An asparagine on the last helix of the target, an ArsR-type helix-turn-helix protein from a Planctomycetota bacterium, lies amid a cluster of aromatic side chains from the binder, an antibody Fv. The antibody's light chain (LC) covers this helical face, while its heavy chain (HC) reaches toward the neighbouring strands.

Target: MELDRLIHERVRLGIVSALAVNGSLTFTDLRSLLGTTDGNLSAHARRLEDAGYVLCRKTFEGRTPKTEYQLTDIGRQELNAYLNHMEAIIQATRD

Starting design: VH: QVHLVQSGAEVKKPGASVKVSCKASGYTFTYYAIHWVRQAPGQRLEWMGWILLKNGRTRYSQKFQDRVTITRDTSASTAYMELSSLRSEDTAVYYCALTSQVSPEPEIMIWGQGTMVTVSS VL: DIVMTQSPDSLAVSLGERATINCKSSQNLVYYFDGKNALAWYQQKPGQPPKLLFYWASTRASGVPDRFSGSGSGTDFTLTISSLQAEDVAVYYCHQYYNTASTFGGGTKVEIK

The predicted pose of the binder on its target:
Amino acid sequence: MELDRLIHERVRLGIVSALAVNGSLTFTDLRSLLGTTDGNLSAHARRLEDAGYVLCRKTFEGRTPKTEYQLTDIGRQELNAYLNHMEAIIQATRD
Amino acid sequence: QVHLVQSGAEVKKPGASVKVSCKASGYTFTYYAIHWVRQAPGQRLEWMGWILLKNGRTRYSQKFQDRVTITRDTSASTAYMELSSLRSEDTAVYYCALTSQVSPEPEIMIWGQGTMVTVSS
Amino acid sequence: DIVMTQSPDSLAVSLGERATINCKSSQNLVYYFDGKNALAWYQQKPGQPPKLLFYWASTRASGVPDRFSGSGSGTDFTLTISSLQAEDVAVYYCHQYYNTASTFGGGTKVEIK
């Protein structure tokens, strides 16, 4: 079994994990949590969206554009599979 | 309200292909997955695969992956399942079922009415 | 992939009596990050598509009568009908949505004795 290559990347793992815990987050929230640049976050979030793992909604609060992200059901299932694979790897190092 | 309407019953010969349609109405097409599930007479439900309506990505059951193709036509709000190289054991009711990818709960499935496919000589 | 095993394959129960249906998964269905069990129960009457009864193992779907209950965790799950009614004659399926290759149990046919 092989780790999901889309999730197995520092920034993308951070995105999906943060969304799994928090439900939905804005672009600004994710940037703050992950400590990455706007361009890097945007590029990685786009890859997740193109794969169908996250949903991106663009809205406005007053005149300010607001980008919100959340996991899709498929994204939740794939993150869960990823975490189980990681746990299996960790257990194997203890044996 | 979301409704799934499937194409009508089909009779096919062994070796042929069948393509069943599943039209969704009552919503914007983009944030759903369509699953295909079949049920042979007196048998269990068998999951065949799904398609994400937004981007067309698919996943197939290992059992069917060599013979099934799931597609969608976004402009027609319709998903399709095509099963090739039909055999008599493919005689079944074929259901489409829809899940919302944005529901706060897993929307397990809103089901179509089913399409009977009969494979006989 | 995840095998879902139901028992019994069929059962006959007198009206007003308890019906108990068991479902066992080949692996743990608890989601890593929220602790929820990714298991649903469906009822299917002849000639009809399945109808959702429960999700997250024990959360009742809208319109499901109180006599139905879902329970269990991990690998072992139970659907109970506390007082069987005539309209409860159906085949019952468990369904895992733990991963993207979902699977169903083999079904349990409930009949009136």

All structures here are predicted, and every gain or loss in binding is a judgement from a model's rating of the interface, not a measurement. Antibody residues carry HC or LC and are numbered sequentially along each chain; untagged residues, such as that asparagine, Asn80, are the target's. Each variant is made from, and compared with, the best design so far.

## Lysine to arginine

What do HC K54R in CDR-H2 and HC Q101T in CDR-H3 do together? Computed binding stays about level, so the starting design is kept. HC Arg54 trades the lysine's salt bridge with Glu49 for one with Asp50, an acid next door. HC Thr101 still rests against Thr72 but lacks the glutamine's hydrogen bonds to the Asp73 and Ile74 backbone. Those bonds may be dispensable, or their loss may be offset.

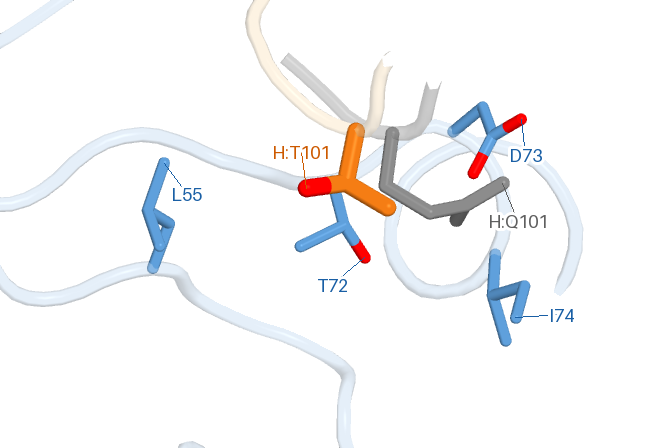
HC Q101T near Thr72, Asp73 and Ile74, with the old side chain gray, the new one orange and the target's residues blue. The close-ups each come from a single predicted structure, whose polar contacts are dashed; the text counts only contacts that most of the models share.

## Changes in both chains

How does a variant with HC Y31D in CDR-H1, HC Q101M and LC A38Y in CDR-L1 fare? Predicted affinity is about the same, and nothing is carried forward. The antibody settles in a different position. HC Asp31 gives up the tyrosine's contact with Leu55, HC Met101 lies against Gly52 and Ile74, and LC Tyr38 reaches Arg76, which the alanine did not. Salt bridges form with Asp4 and Glu78 while the one with Glu49 breaks, so gains and losses seem to cancel.

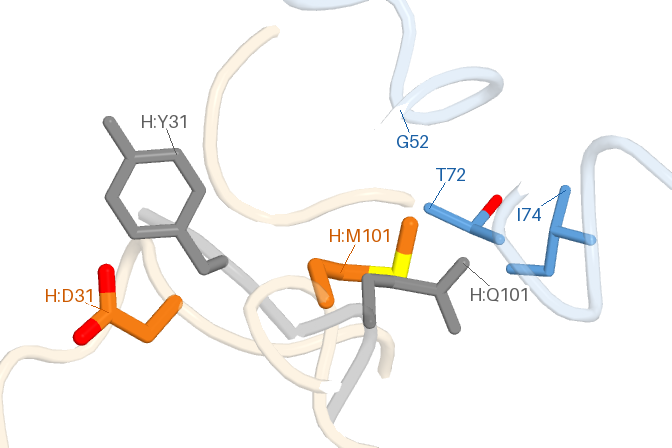
HC Q101M and HC Y31D with Gly52, Thr72 and Ile74, the old binder laid onto the new pose.

## The light-chain loops

What follows from LC F33N in CDR-L1 with LC N99L and LC T100N in CDR-L3? Computed binding goes down sharply, and the variant is dropped. No reliable arrangement of the complex emerges, so only the old contacts can be read. LC Phe33 lay against Ala20, Arg76, Leu79 and Asn80, and LC Thr100 against Ile74, Gln77 and Glu78. Replacing a buried hydrophobic ring with a small amide is a plausible cause, though the other mutations may contribute.

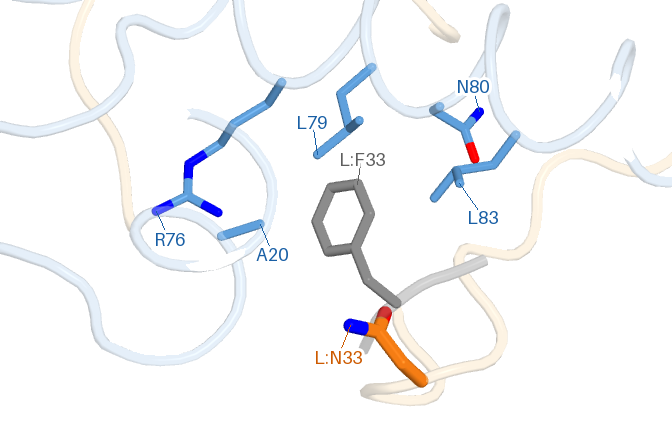
LC F33N with Ala20, Arg76, Leu79 and Asn80, the variant laid onto the earlier design's pose.

## Histidine in CDR-L3

Do HC L52M in CDR-H2 and LC Y98H and LC N99L in CDR-L3 change anything? The variant scores about even with the starting design, which stays. LC His98 preserves the tyrosine's hydrogen bonds to Asn80 and Asn84, as a polar ring can, but no longer packs against Asn80. HC Met52 extends from Gly52 to Ile74, and LC Leu99 only grazes Gln77 and Ala81.

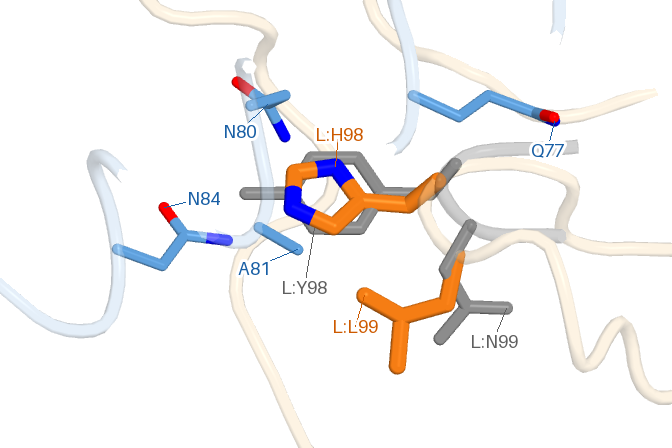
LC Y98H and LC N99L beside Gln77, Asn80, Ala81 and Asn84.

## A charge reversal

What about HC L52T together with HC Q101L and HC E107R in CDR-H3? Predicted affinity hardly moves, and the mutations are left behind. HC Arg107 turns a like-charge neighbour of Asp73 into a salt-bridge partner, and HC Leu101 sits against Thr72 and Ile74. The shorter HC Thr52 loses Gly52, however, which may offset those gains.

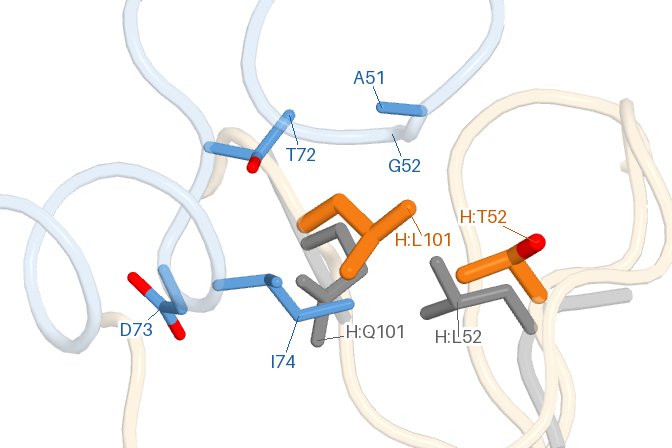
HC Q101L and HC L52T with Gly52, Thr72, Asp73 and Ile74.

## Moving an arginine

How does the model treat HC R57V in CDR-H2, HC Q101R and LC T100N? Computed binding goes down, so the starting design remains. HC Arg101 loses the glutamine's backbone hydrogen bonds and only brushes Leu71, Thr72 and Asp73. LC Asn100 keeps the hydrogen bond to Glu78 but not the threonine's packing. HC position 57 makes little contact either way, so looser fit at the other sites is the likelier explanation.

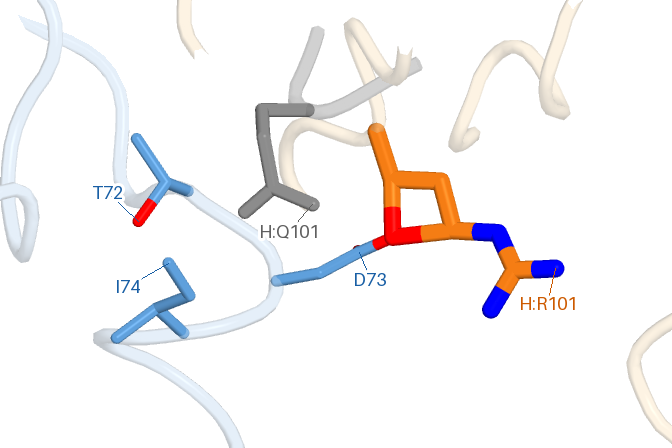
HC Q101R beside Thr72, Asp73 and Ile74.

## Glycine and proline

What happens with HC Q101G and LC Y98P? The variant scores below the starting design and is discarded. The antibody shifts on the target. With no side chain, HC Gly101 makes only faint contact with Asp73, and LC Pro98 cannot supply the tyrosine's hydrogen bonds to Asn80 and Asn84. Losing hold in both CDR3 loops at once probably explains the result.

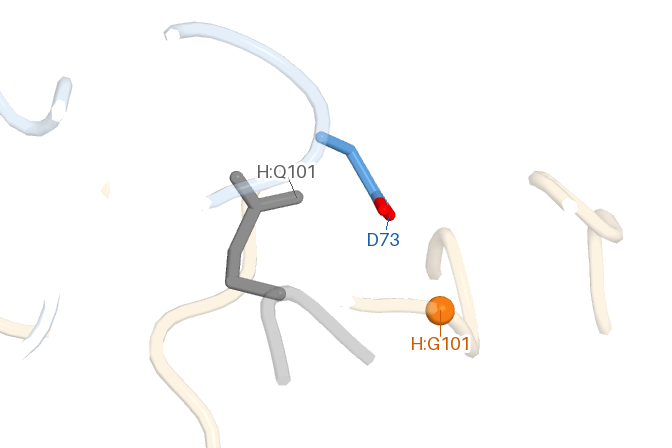
HC Q101G near Asp73, the old binder laid onto the new pose.

## Rearranging aromatics

What comes of HC S100E in CDR-H3, LC Y31F and LC A38Y in CDR-L1, and LC Y97N in CDR-L3? Predicted affinity is higher, and this becomes the best design so far. Where the tyrosine met only Asn80, LC Phe31 also reaches Ala20, Arg76 and Leu79, while LC Phe33 moves over toward Ser17 and Val21. Without a hydroxyl to bury, the ring may suit this largely nonpolar patch better. LC Tyr38 lies against Arg76, LC Asn97 adds a backbone hydrogen bond to it, and HC Glu100 makes no lasting contact. The credit belongs to the set.

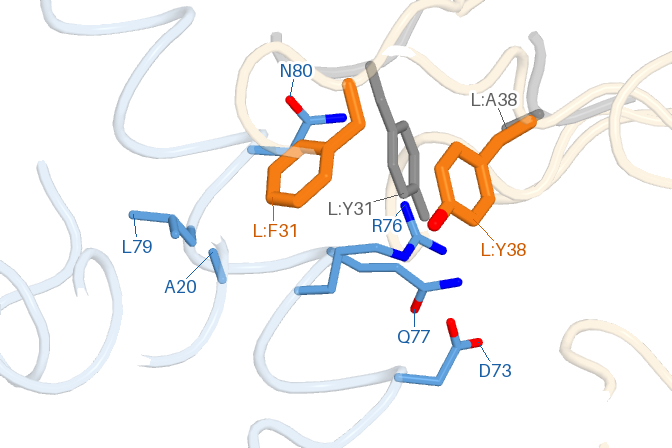
LC Y31F and LC A38Y with Ala20, Arg76, Leu79 and Asn80.

## Aspartate and asparagine

How do HC N55D in CDR-H2 and LC F33N perform? Predicted affinity is far lower, and neither is kept. LC Asn33 still touches Ala20 and Val21 but loses Ser17, Leu79 and Leu83. HC Asp55 cannot donate the asparagine's hydrogen bond to the Asp50 backbone, and it brings a negative charge toward an acidic spot. Both could hurt, although LC F33N has now accompanied two large drops.

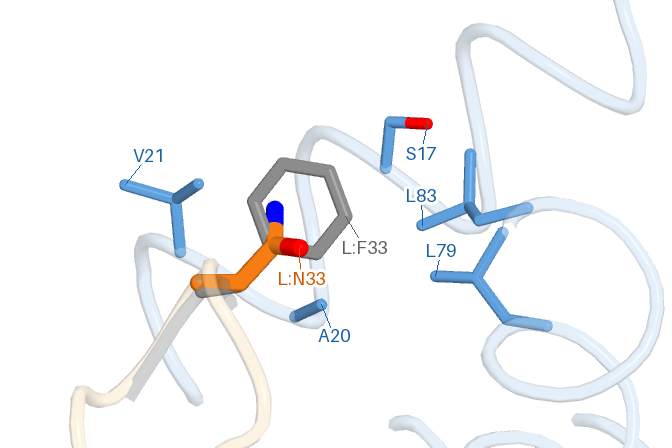
LC F33N among Ser17, Ala20, Val21, Leu79 and Leu83.

## Around Arg76

What is the effect of LC Y38W, LC N97K and LC Y98F? Computed binding is essentially unchanged, so the best design so far stands. LC Trp38 covers Arg76 as the tyrosine did, and LC Lys97 adds a salt bridge with Asp73. LC Phe98 loses the hydroxyl's bonds to Asn80 and Asn84 but stays against Asn80, suggesting that the ring may matter more than its hydroxyl.

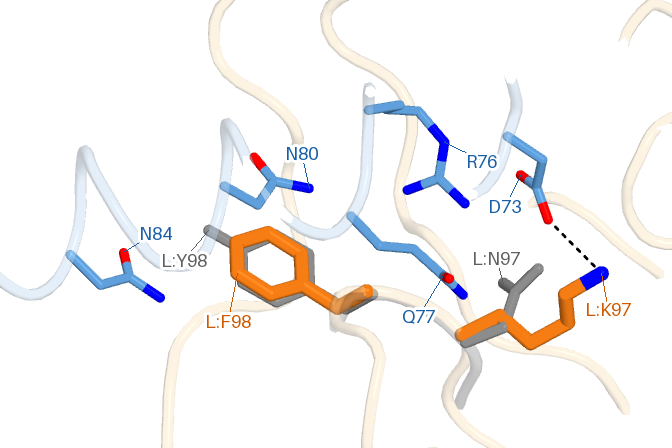
LC Y98F and LC N97K with Asp73, Arg76, Asn80 and Asn84.

## CDR-H1 and CDR-H2

Where do HC Y31A and HC L52R lead? The variant scores below the best design so far and is set aside. HC Ala31 is too short to reach Leu55, which the tyrosine covered. HC Arg52 touches Gly52 and Ile74, but its charge finds no partner, and HC Gln101 loses its hydrogen bond to the Ile74 backbone. Either mutation could be responsible.

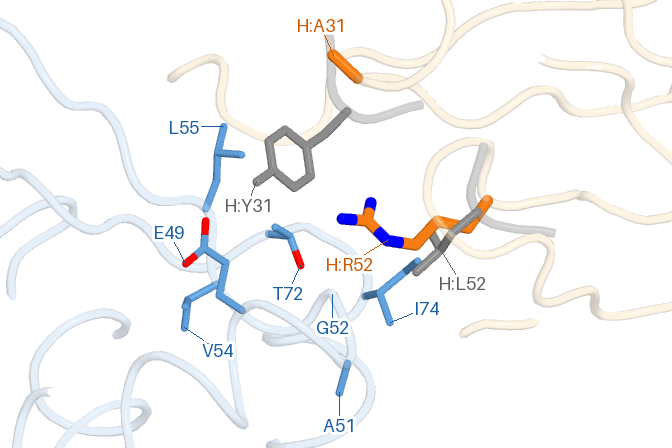
HC L52R and HC Y31A with Gly52, Leu55 and Ile74.

## A pair of leucines

How do HC Q101L and LC F31L compare with the residues they replace? Computed binding goes down, and both are rejected. LC Leu31 keeps Arg76 and Asn80 but falls short of Ala20 and Leu79. HC Leu101 holds Thr72 and the backbone bond to Asp73 but loses Ile74. Since HC Q101L was tolerated in an earlier combination, suspicion leans toward the missing ring.

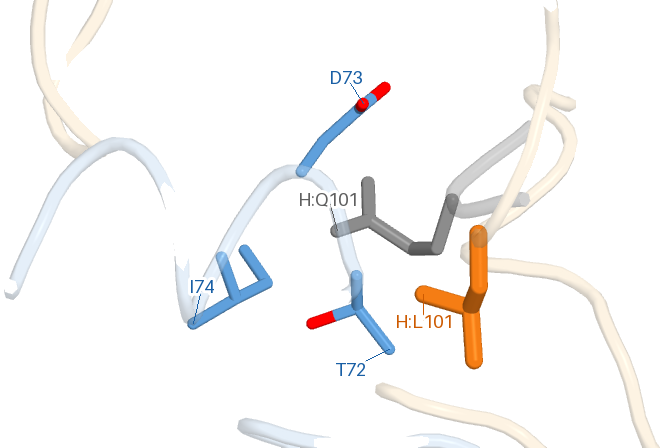
HC Q101L beside Thr72, Asp73 and Ile74.

## Replacing asparagines

What do HC N55Y and LC N99L do as a pair? Computed binding goes up, and both are carried forward. HC Tyr55 exchanges a hydrogen bond to the Asp50 backbone for broad contact with Glu49 and Gly52; a glycine leaves room for a ring to lie close. LC Leu99 settles against Asn80 and Ala81, whereas the asparagine only grazed Gln77. The added packing apparently outweighs the loss of the salt bridge between HC Lys54 and Glu49.

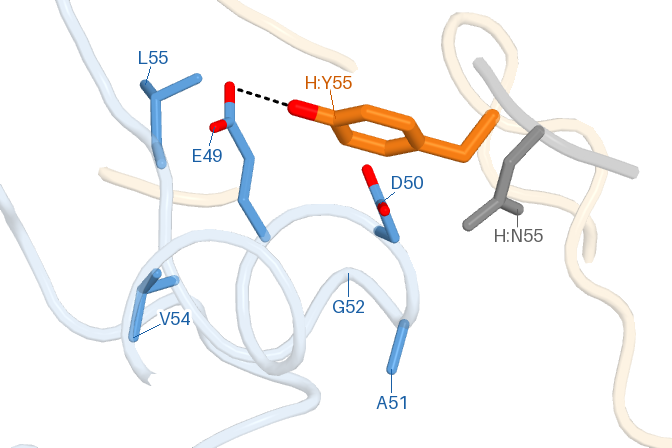
HC N55Y with Glu49, Asp50 and Gly52.

## Acids in CDR-H3

What results from HC T99D and HC V102E in CDR-H3, plus LC F33Y? Predicted affinity is lower, and the variant goes no further. HC Asp99 places a negative charge near Asp73, where repulsion is likely. HC Glu102 keeps Leu55 and forms a backbone hydrogen bond to Gln70, but loses the valine's snug fit against Gln70 and Thr72. LC Tyr33 loses only Ser17, so the acids are the stronger suspects.

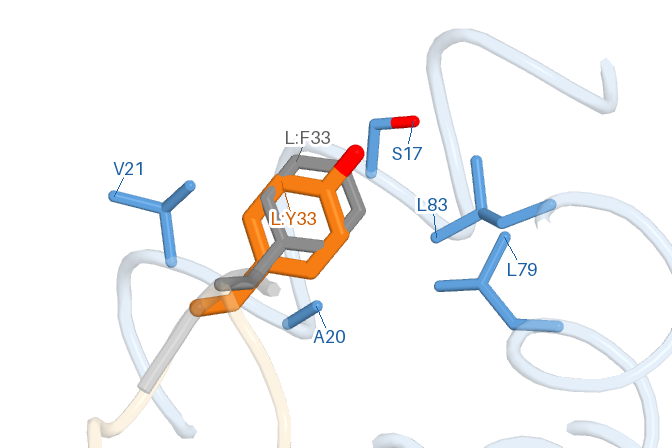
LC F33Y among Ser17, Ala20, Val21 and Leu79.

## Smaller hydrophobic side chains

How does the design respond to HC W50Y in CDR-H2 and LC F33L? It scores below the best design so far, which is retained. HC Tyr50 still meets Ile74, as the tryptophan did. LC Leu33 keeps Ala20 and Val21 but trades Ser17 and Leu79 for Leu83, and CDR-H3 loosens at Thr72 and Asp73. The smaller side chains may fill their sites less well, though the contacts do not settle the cause.

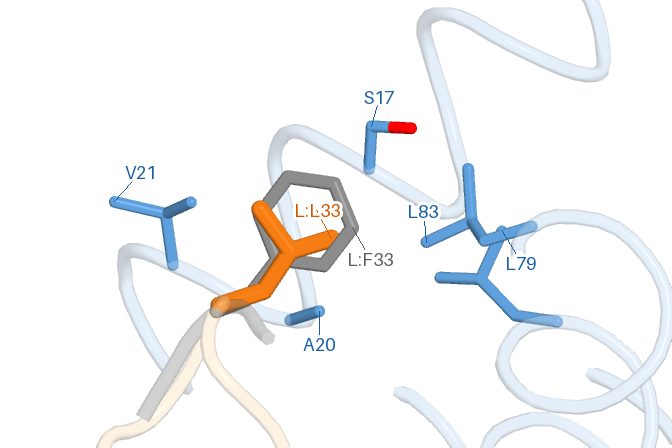
LC F33L with Ser17, Ala20, Val21, Leu79 and Leu83.

## Light-chain side-chain size

What happens under LC F31L, LC Y38S, LC N97K and LC Y98A? Predicted affinity is lower, so none is adopted. LC Leu31 only skims Arg76 and Asn80, LC Ser38 leaves Arg76, and LC Ala98 holds Asn80 through its backbone alone. LC Lys97 again pairs with Asp73, but that salt bridge does not appear to repay the loss of the rings.

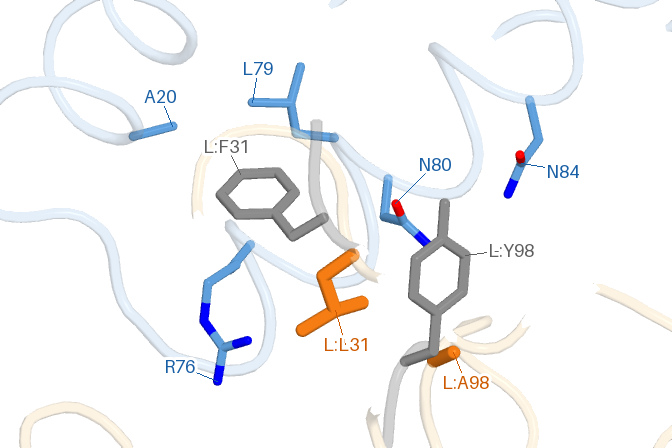
LC F31L and LC Y98A with Ala20, Arg76, Leu79 and Asn80.

## Moving a ring

What if LC Y38G is combined with LC L99F? Computed binding goes down, and the best design so far is unchanged. LC Gly38 cannot reach Arg76, and LC Phe99 keeps Ala81 but loses Asn80. LC Phe31, itself unmutated, comes away from Ala20 and Leu79, hinting that the ring at LC position 38 may support its neighbour.

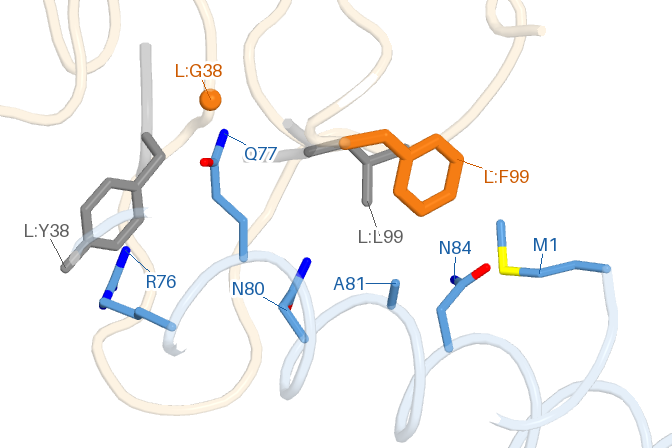
LC L99F and LC Y38G with Arg76, Asn80 and Ala81.

## CDR-H1 and CDR-H3

How do HC Y31D and HC Q101M fare alongside HC E107G? The variant scores above the best design so far and replaces it. HC Asp31 stays against Leu55 and forms a salt bridge with the target's Arg57. HC Met101 gives up Ile74 but spans Leu55 and Thr72, keeping the backbone bond to Asp73. HC Gly107 touches nothing, yet removing an acid and freeing the loop may help HC Ser103 make its new hydrogen bonds to Asp73. HC Y31D and HC Q101M brought no net gain in their earlier combination, so context seems to matter.

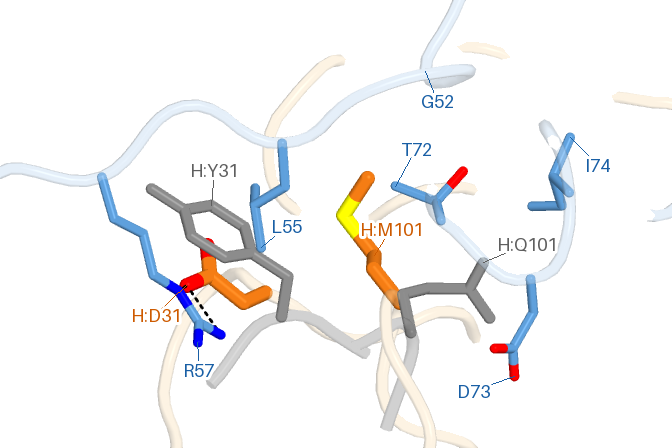
HC Q101M and HC Y31D with the target's Leu55, Arg57, Thr72 and Asp73.

## What the target wants

The best design overall has a far higher predicted affinity than the start, and its interface is modelled with confidence. It carries HC Y31D, N55Y, S100E, Q101M and E107G, and LC Y31F, A38Y, Y97N and N99L.

Final design: VH: QVHLVQSGAEVKKPGASVKVSCKASGYTFTDYAIHWVRQAPGQRLEWMGWILLKYGRTRYSQKFQDRVTITRDTSASTAYMELSSLRSEDTAVYYCALTEMVSPEPGIMIWGQGTMVTVSS VL: DIVMTQSPDSLAVSLGERATINCKSSQNLVFYFDGKNYLAWYQQKPGQPPKLLFYWASTRASGVPDRFSGSGSGTDFTLTISSLQAEDVAVYYCHQNYLTASTFGGGTKVEIK

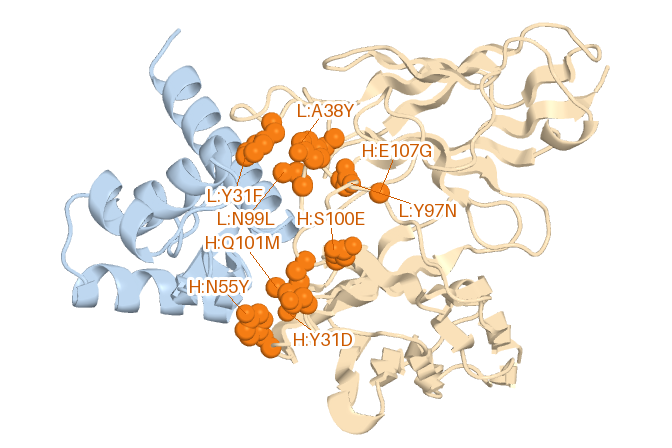
The final complex, with the target pale blue, the binder pale orange and the side chains that differ from the start as orange spheres.

No mutation was tested alone, so the lessons are inferences. On the helical face, the predictions favor phenylalanines at LC positions 31 and 33 over Ala20, Val21 and Leu79, an aromatic at LC 38 against Arg76, and a ring at LC 98 and leucine at LC 99 around Asn80. LC Thr100 supplies hydrogen bonds to Gln77 and Glu78.

Toward the strands, they favor tryptophan at HC 50 and leucine at HC 52 against Ile74, tyrosine at HC 55 by Glu49, and methionine and valine at HC 101 and 102 over Leu55 and Thr72. Aspartate at HC 31 suits the final design, where it reaches the target's Arg57.

The predictions disfavor shrinking the light-chain rings, above all to asparagine at LC 33, placing acids close to Asp50 or Asp73, and putting glycine or arginine at HC 101. An extra salt bridge is not expected to make up for lost packing.